Side-chain choices for a nanobody against 8-oxo-dGTP diphosphatase

The starting design is a 116-residue nanobody that sits across a loop and neighboring strands of a Cyclobacteriaceae 8-oxo-dGTP diphosphatase. All structures and binding outcomes here are computed, not measured.

Target: MCNTLQVVCAIIVQNNRVLCAQRAENMSLPLKWEFPGGKIEPGESPENCLKREIKEELNLFIEVGKRLKSNVHTYGEGRQIELIPFLARIKGGDLQVREHKQVIWKGFHDLKNLDWAEADIPIMRVFVKNHSQIE

Starting binder: QLQLVESGGGLVQAGGSLRLSCTASGSTEGMGWFRQGPGKEREFVAVIDWESGKTYYVDSVKGRFTISRDNAKNTLYLQMNSLKSEDTAVYYCAAYVAPYDDDAYWGKGTRVTVSS

Here is the predicted structure of the unmutated complex.
């Protein structure tokens, strides 16, 4: 039985703000806020997955930085996801919102005010606790 | 393979009410209602957040439509009150088997016609 789906996400920081994405109405977990990312495909490294997903979803080229502690979240009937966050920086591209309802840049102290998907909440909280300044 | 069967559509006069049902053949991790009016693209109507139980609606139906779910029966409901001619559409039930899985299952739809 497949127990855990691996999903990567990017904490994209620019000018002391974080890029947050709102899931579209036609997605699972509709209208919830998330760090953008996606499912790892067979044979794909987490880092390459993240670069691919961010380019597809937002038309951005990112440098993938430090991998942060993942969050394993359990849904009904024992189904689990492992959400694997990476710090990231934009290296190129022009922001285009291709799949999400919208994106916004949030200051670190305002992140908690979004209606986050449940799997993202522990990641957001740890990030805020640990990152008052980003170089 | 998950199957979804909608029912409860019909012809109703403006101001009237209908209750739609959607029964799933198995467990789901999320369900919602969409609709497609004549010559239009399918649009979101209502969804229940699987984890919190919070409900979300398109603005045009807020206060008039109520989504609910009976988990024991794998059934999703849409109570539609104060119906308007603009609500005329085929109503579809959608379901997801897992969070972050964008492959949705769709029912065949149930037709709602609101007459003046």
């Amino acid at each position: 039985m497949c127990n855990t789906l691996q999903v990567v996400c990017a904490i994209i920081v620019q000018n002391n703000r974080v890029l947050c994405a709102q899931r579209a109405e036609n997605m699972s977990l509709p209208l919830k806020w998330e760090f953008p990312g996606g499912k790892i495909e067979p044979g794909e490294s987490p880092e390459n997955c993240l670069k691919r997903e961010i380019k597809e979803e937002l038309n951005l080229f990112i440098e993938v930085g430090k991998r942060l502690k993942s969050n394993v979240h359990t849904y009904g009937e024992g189904r689990q996801i492992e959400l694997i966050p990476f710090l990231a920086r934009i290296k190129g591209g022009d922001l285009q919102v291709r799949e999400h309802k919208q994106v916004i840049w949030k200051g670190f102290h305002d992140l908690k005010n979004l209606d986050w998907a449940e799997a993202d909440i522990p990641i957001m909280r740890v990030f805020v606790k640990n990152h008052s300044q980003i170089e | 393979q998950l199957q979804l069967v909608e029912s409860g559509g019909g012809l109703v006069q403006a101001g009237g009410s209908l209750r739609l049902s959607c029964t799933a053949s198995g467990s789901t991790e999320g369900m919602g209602w969409f609709r497609q009016g004549p010559g239009k693209e399918r649009e979101f109507v209502a969804v229940i957040d699987w984890e919190s139980g919070k409900t979300y609606y398109v603005d045009s139906v807020k206060g008039r439509f109520t989504i609910s779910r009976d988990n024991a029966k794998n059934t999703l409901y849409l109570q539609m009150n104060s119906l308007k001619s603009e609500d005329t559409a085929v109503y579809y039930c959608a379901a997801y088997v897992a969070p972050y899985d964008d492959d949705a299952y769709w029912g065949k739809g149930t037709r709602v016609t609101v007459s003046s």

Numbering runs sequentially along each chain, without an antibody scheme, and residues are the binder's unless marked as the target's. Tyr96, Pro99 and Tyr100 lie along the target loop from Asn26 to Leu29, while Glu29 meets target Tyr75 and Arg79. Several salt bridges surround these contacts. Each design modifies the template, meaning the best design so far.

1. Which way does binding move with Val97→Tyr + Pro99→Phe? Val97's backbone hydrogen-bonds to target Arg79, and Pro99 rests against target Leu29 and Tyr75. Prediction: Binding deteriorates sharply. No reliable binding arrangement emerges, possibly because two aromatic rings crowd a closely fitted loop.

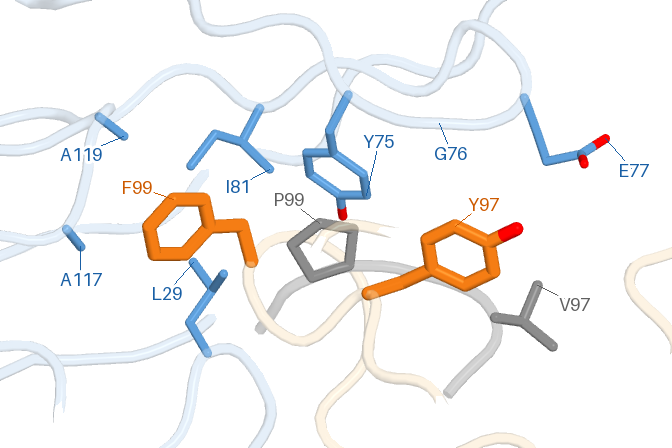
Val97→Tyr and Pro99→Phe, with old side chains gray, new ones orange, and target residues, including Leu29 and Tyr75, blue. Dashes in these pictures mark polar contacts in a single prediction; the description keeps to bonds found in a majority of the models.

2. Does Glu29→Phe + Gly30→Val gain or lose affinity? Glu29 touches target Tyr75, bonds to the target Gly76 backbone and pairs with target Arg79; Gly30 has no consistent partner. Prediction: It gains affinity and becomes the template. Phe29 lies against target Ser28, Leu29, Tyr75 and Arg79, and Val30 reaches target Pro30. Added nonpolar contact probably outweighs the lost salt bridge.

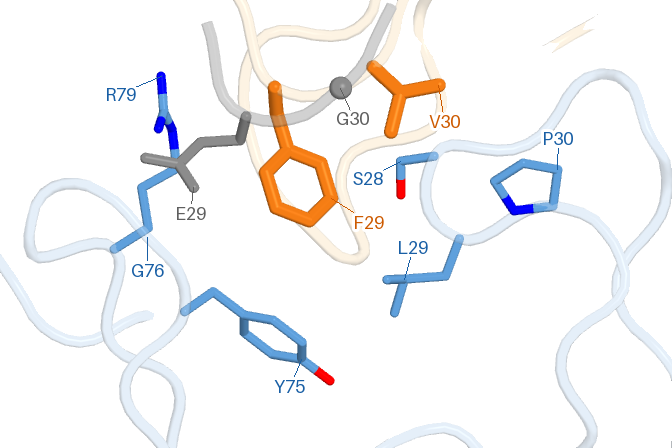
Glu29→Phe and Gly30→Val beside target Leu29, Pro30, Tyr75 and Arg79.

3. Does Phe29→Leu + Tyr96→Lys + Tyr100→His make the binder less sticky? Phe29 leans on target Tyr75, Tyr96 covers target Asn26 to Ser28, and Tyr100 contacts target Val7, Leu29 and Ile81. Prediction: Yes, much less sticky. The binder's placement becomes uncertain, plausibly because three large rings give way to smaller or charged groups.

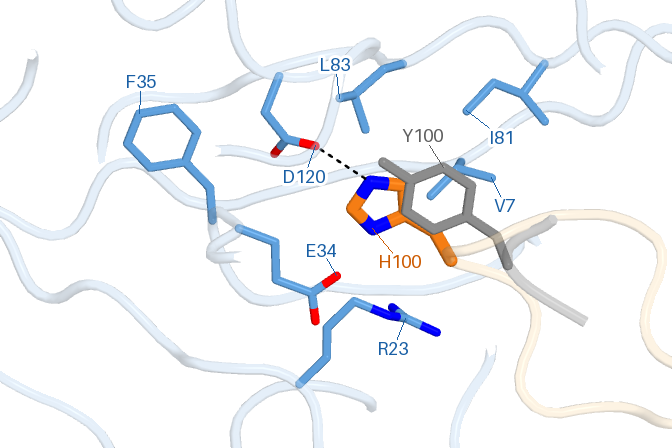
Tyr100→His near target Val7, Ile81 and Asp120.

4. Is Tyr96→Leu + Pro99→Thr at least as good as the template? Tyr96 lines target Asn26 to Ser28, and Pro99 touches target Leu29, Tyr75 and Arg79. Prediction: No, it falls far short. No convincing complex forms; losing both a flat ring and proline's rigidity may unsettle the binder loop.

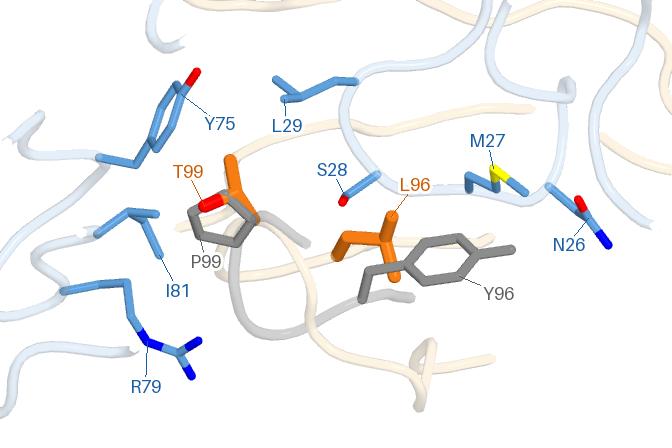
Tyr96→Leu and Pro99→Thr with target Asn26, Leu29 and Tyr75.

5. How does binding respond to Pro99→Ile + Tyr100→Ile? Both original residues touch target Leu29 and Tyr75, and Tyr100 also hydrogen-bonds to target Asp120. Prediction: Binding deteriorates greatly. The model cannot place the binder with confidence. Isoleucine branches near the backbone, so two in succession may distort this turn.

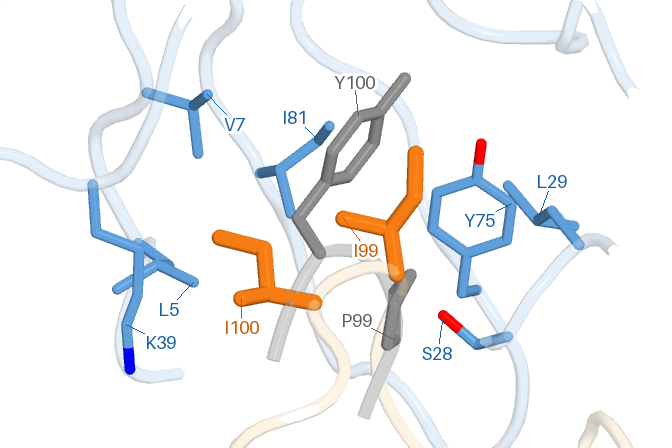
Pro99→Ile and Tyr100→Ile among target Val7, Leu29 and Tyr75.

6. Does affinity rise or fall with Phe29→Tyr + Asp101→Phe + Asp102→Ile? Phe29 contacts target Leu29 and Tyr75, while Asp101 and Asp102 form salt bridges with target Lys39 and Arg23, respectively. Prediction: It falls steeply. There is no dependable interface to inspect, though removing both charge pairs is a possible cause.

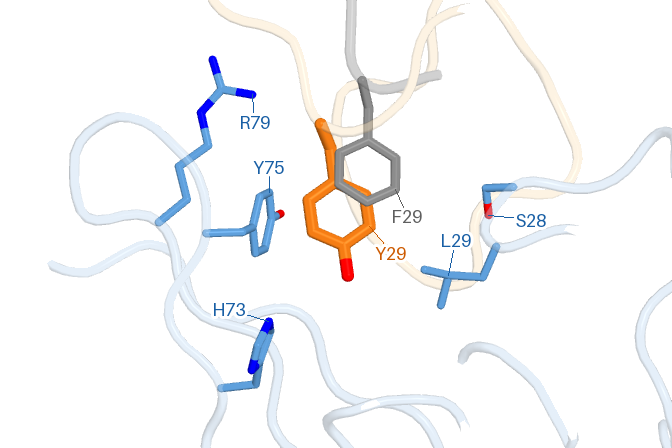
Phe29→Tyr beside target Leu29, Tyr75 and Arg79.

7. Is the binder less sticky with Asp49→Tyr + Tyr56→Phe + Tyr96→Phe + Ala98→Asp? In the template, Asp49 lacks a stable contact, Tyr56 touches target Leu31, Tyr96 bonds to the target Asn26 backbone, and Ala98's backbone bonds to target Ser28. Prediction: No, it becomes much stickier and is the new template. Tyr49 hydrogen-bonds to the backbone of target Leu29 and Pro30, packing against both and target Lys32. Asp98 pairs with target Arg79, and both phenylalanines retain the earlier packing. Tyr49 looks important, but its contribution is not isolated.

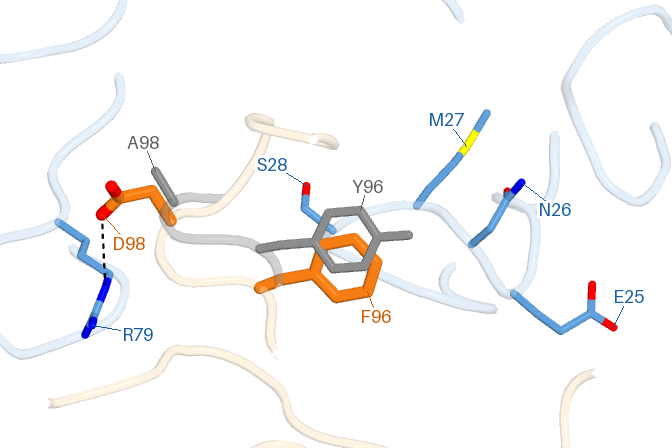
Tyr96→Phe and Ala98→Asp with target Asn26, Ser28 and Arg79.

8. Does Phe56→Met + Tyr100→Val measure up to the template? Phe56 touches target Leu31, while Tyr100 spans target Leu5, Val7, Leu29, Lys39 and Ile81. Prediction: No, it misses by a wide margin. Met56 contacts target Leu31 and Lys32, but Val100 reaches only target Leu5 and Lys39. Valine seems too short for this largely hydrophobic patch.

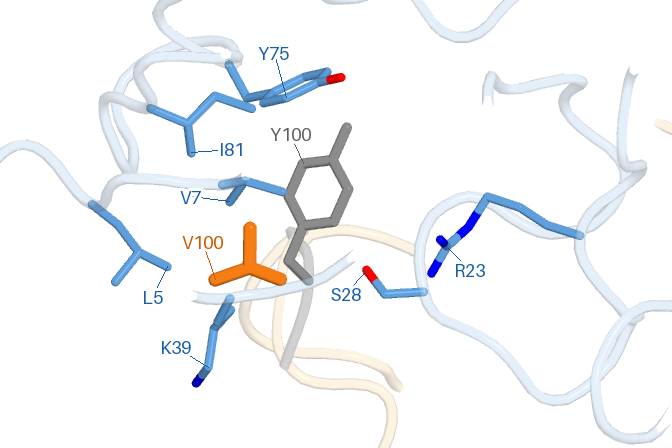
Tyr100→Val among target Leu5, Val7, Lys39 and Ile81.

9. What happens to binding with Ser27→Glu + Lys54→Arg + Phe96→Leu + Asp98→Tyr? Ser27 and Asp98 engage target Arg79, Lys54 pairs with target Asp115, and Phe96 covers target Asn26 to Ser28. Prediction: Binding deteriorates severely. Without a trustworthy complex the cause is unclear, although losing the ring at 96 is again a suspect.

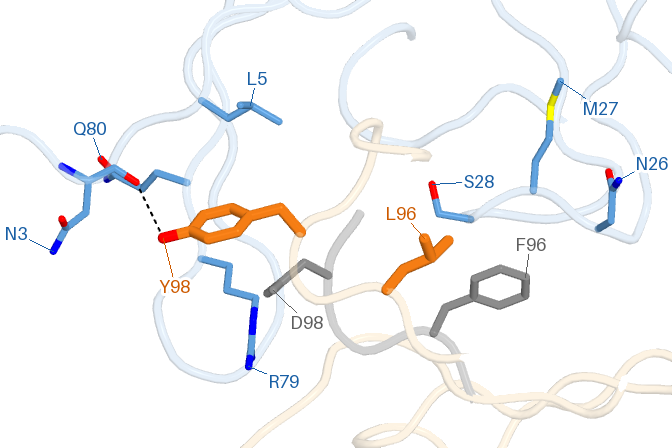
Phe96→Leu and Asp98→Tyr near target Asn26, Met27 and Arg79.

10. Is affinity gained or lost with Ser27→Gly + Phe56→Ile + Pro99→Glu + Asp102→Ser? Ser27 bonds to target Arg79, Phe56 touches target Leu31, Pro99 meets target Tyr75, and Asp102 holds target Arg23, Met27 and Ser28. Prediction: Much affinity is lost. Ile56 still packs, but Gly27 and Ser102 disengage. Glu99 bonds to target His73 yet sits near target Glu118, so repulsion may compound the missing polar contacts.

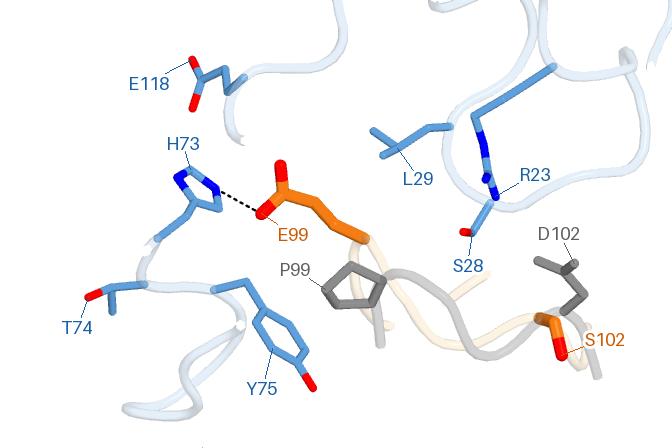
Pro99→Glu and Asp102→Ser with target Arg23, His73 and Glu118.

11. Does Phe29→Asp + Tyr49→Gln + Pro99→Val reduce stickiness? Phe29 and Pro99 share target Leu29, Tyr75 and Arg79, while Tyr49 grips target Leu29, Pro30 and Lys32. Prediction: Yes, drastically. Asp29 loses target Leu29, Val99 loses target Arg79, and Gln49 only touches target Leu29, without hydrogen bonds. A looser hold on the target loop is the likely cost.

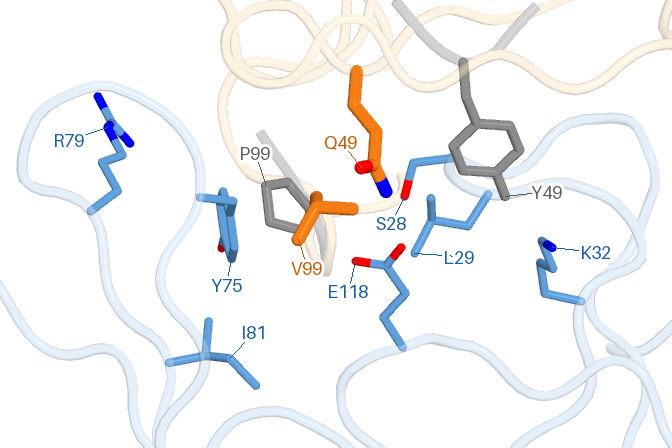
Tyr49→Gln and Pro99→Val beside target Leu29, Lys32 and Tyr75.

12. Does Phe56→Tyr + Phe96→Tyr + Pro99→Ala clear the template's bar? Phe56 meets target Leu31, Phe96 lines target Asn26 to Ser28, and Pro99 contacts target Leu29, Tyr75 and Arg79. Prediction: It roughly matches the template, which stays unchanged. Tyr56 bonds to target Asp115 and Tyr96 to the target Asn26 backbone, perhaps offsetting the loss of Asp98's salt bridge. Ala99 still touches target Leu29 and Tyr75, suggesting that a small residue can stand in for proline.

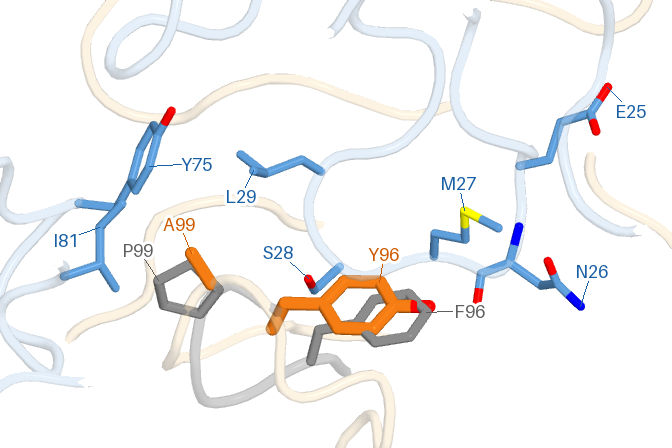
Phe96→Tyr and Pro99→Ala near target Asn26, Leu29 and Tyr75.

13. In which direction does Phe56→Tyr + Asp98→Ala + Asp101→Tyr shift binding? Phe56 rests on target Leu31, Asp98 pairs with target Arg79, and Asp101's backbone bonds to target Ser28. Prediction: Binding improves, and this becomes the template. Tyr56 adds hydrogen bonds to target Lys32 and Asp115, and Tyr101 meets target Leu5. Ala98 only grazes the target, so these gains apparently outweigh the lost salt bridge.

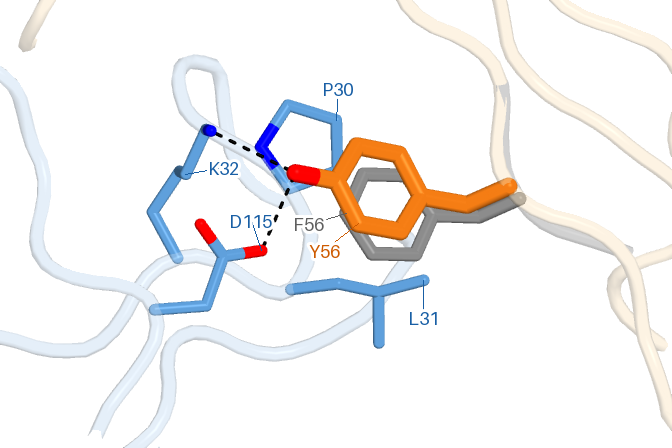
Phe56→Tyr with target Leu31, Lys32 and Asp115.

14. Does Val30→Ile + Lys54→Ser + Phe96→Tyr + Ala98→Gly raise or lower affinity? Val30 contacts target Pro30 and Phe96 covers target Asn26 to Ser28, while Lys54 and Ala98 merely brush the target. Prediction: It lowers affinity greatly. Ile30 shifts to target Ser28, Ser54 has no lasting partner, and Tyr49 loses its hydrogen bonds to the target backbone. Tyr96 keeps its packing, so disruption around target Pro30 is a likelier explanation.

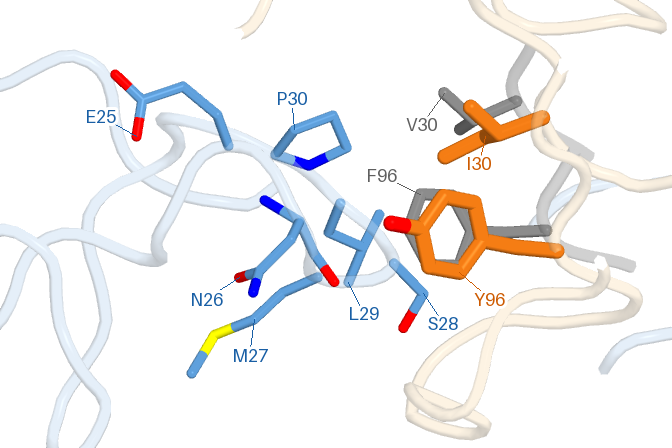
Val30→Ile and Phe96→Tyr along target Glu25 to Pro30.

15. Does stickiness drop with Val47→Ser + Phe96→Thr? Val47 sits against target Pro30, and Phe96 against target Asn26, Met27 and Ser28. Prediction: Yes, the binder is less sticky. Ser47 hardly reaches target Pro30 and Thr96 loses target Asn26. These smaller, polar side chains probably cover the loop less well.

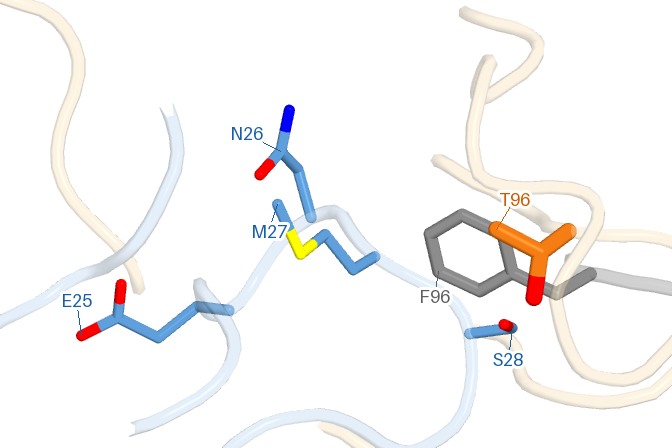
Phe96→Thr beside target Asn26, Met27 and Ser28.

16. Can Ser27→Phe + Ala98→Arg + Asp102→Glu equal the template? Ser27 hydrogen-bonds to target Glu77 and Arg79, Ala98 skims target Ser28 and Arg79, and Asp102 engages target Arg23, Met27 and Ser28. Prediction: No, it falls short. Phe27 trades hydrogen bonds for packing against target Gly76 and Glu77, Arg98 brings positive charge beside target Arg79, and Glu102 loses contact. Repulsion and poorer polar geometry may both contribute.

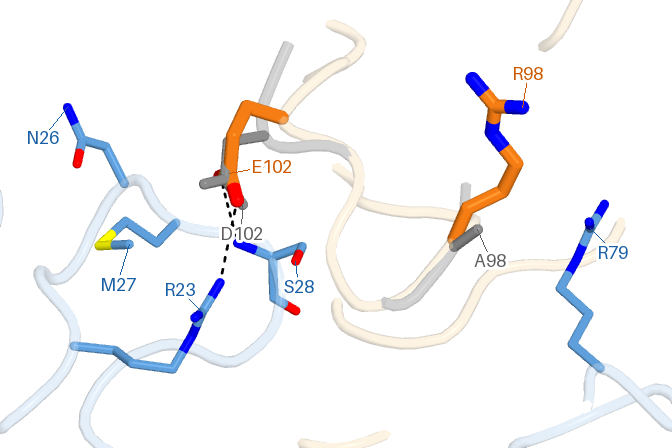
Ala98→Arg and Asp102→Glu near target Arg23, Ser28 and Arg79.

Design 13 is the best overall, with a confidently modelled interface and far better predicted binding than the start. Its net substitutions are Glu29→Phe + Gly30→Val + Asp49→Tyr + Tyr96→Phe + Asp101→Tyr.

Final binder: QLQLVESGGGLVQAGGSLRLSCTASGSTFVMGWFRQGPGKEREFVAVIYWESGKTYYVDSVKGRFTISRDNAKNTLYLQMNSLKSEDTAVYYCAAFVAPYYDDAYWGKGTRVTVSS

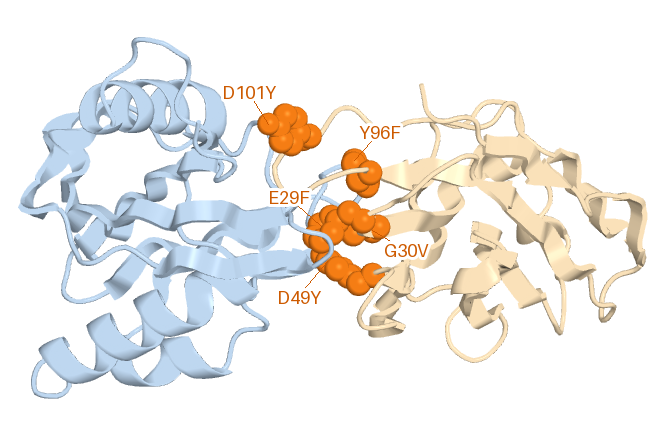
The final complex, with the target pale blue, the binder pale orange, and side chains that differ from the start as orange spheres.

The predictions favor a binder that wraps the target's Asn26 to Lys32 stretch in rings and compact nonpolar groups: Phe29, Val30, Val47, Tyr49, and Phe or Tyr at 56 and 96. Tyrosine suits 49 and 56, where it can both pack and hydrogen-bond. They also favor Pro or Ala at 99, Tyr100 reaching toward target Val7 and Ile81, and Tyr101 beside target Leu5. Short polar side chains complete the interface, with Ser27 facing target Arg79 and Asp102 facing target Arg23.

The predictions disfavor nonaromatic residues at 96, anything smaller at 100, bulky or branched residues at 99, and like charges near target Arg79 or Glu118. Because every design changes several positions, these preferences are inferences from combinations, firmest where the same pattern recurs.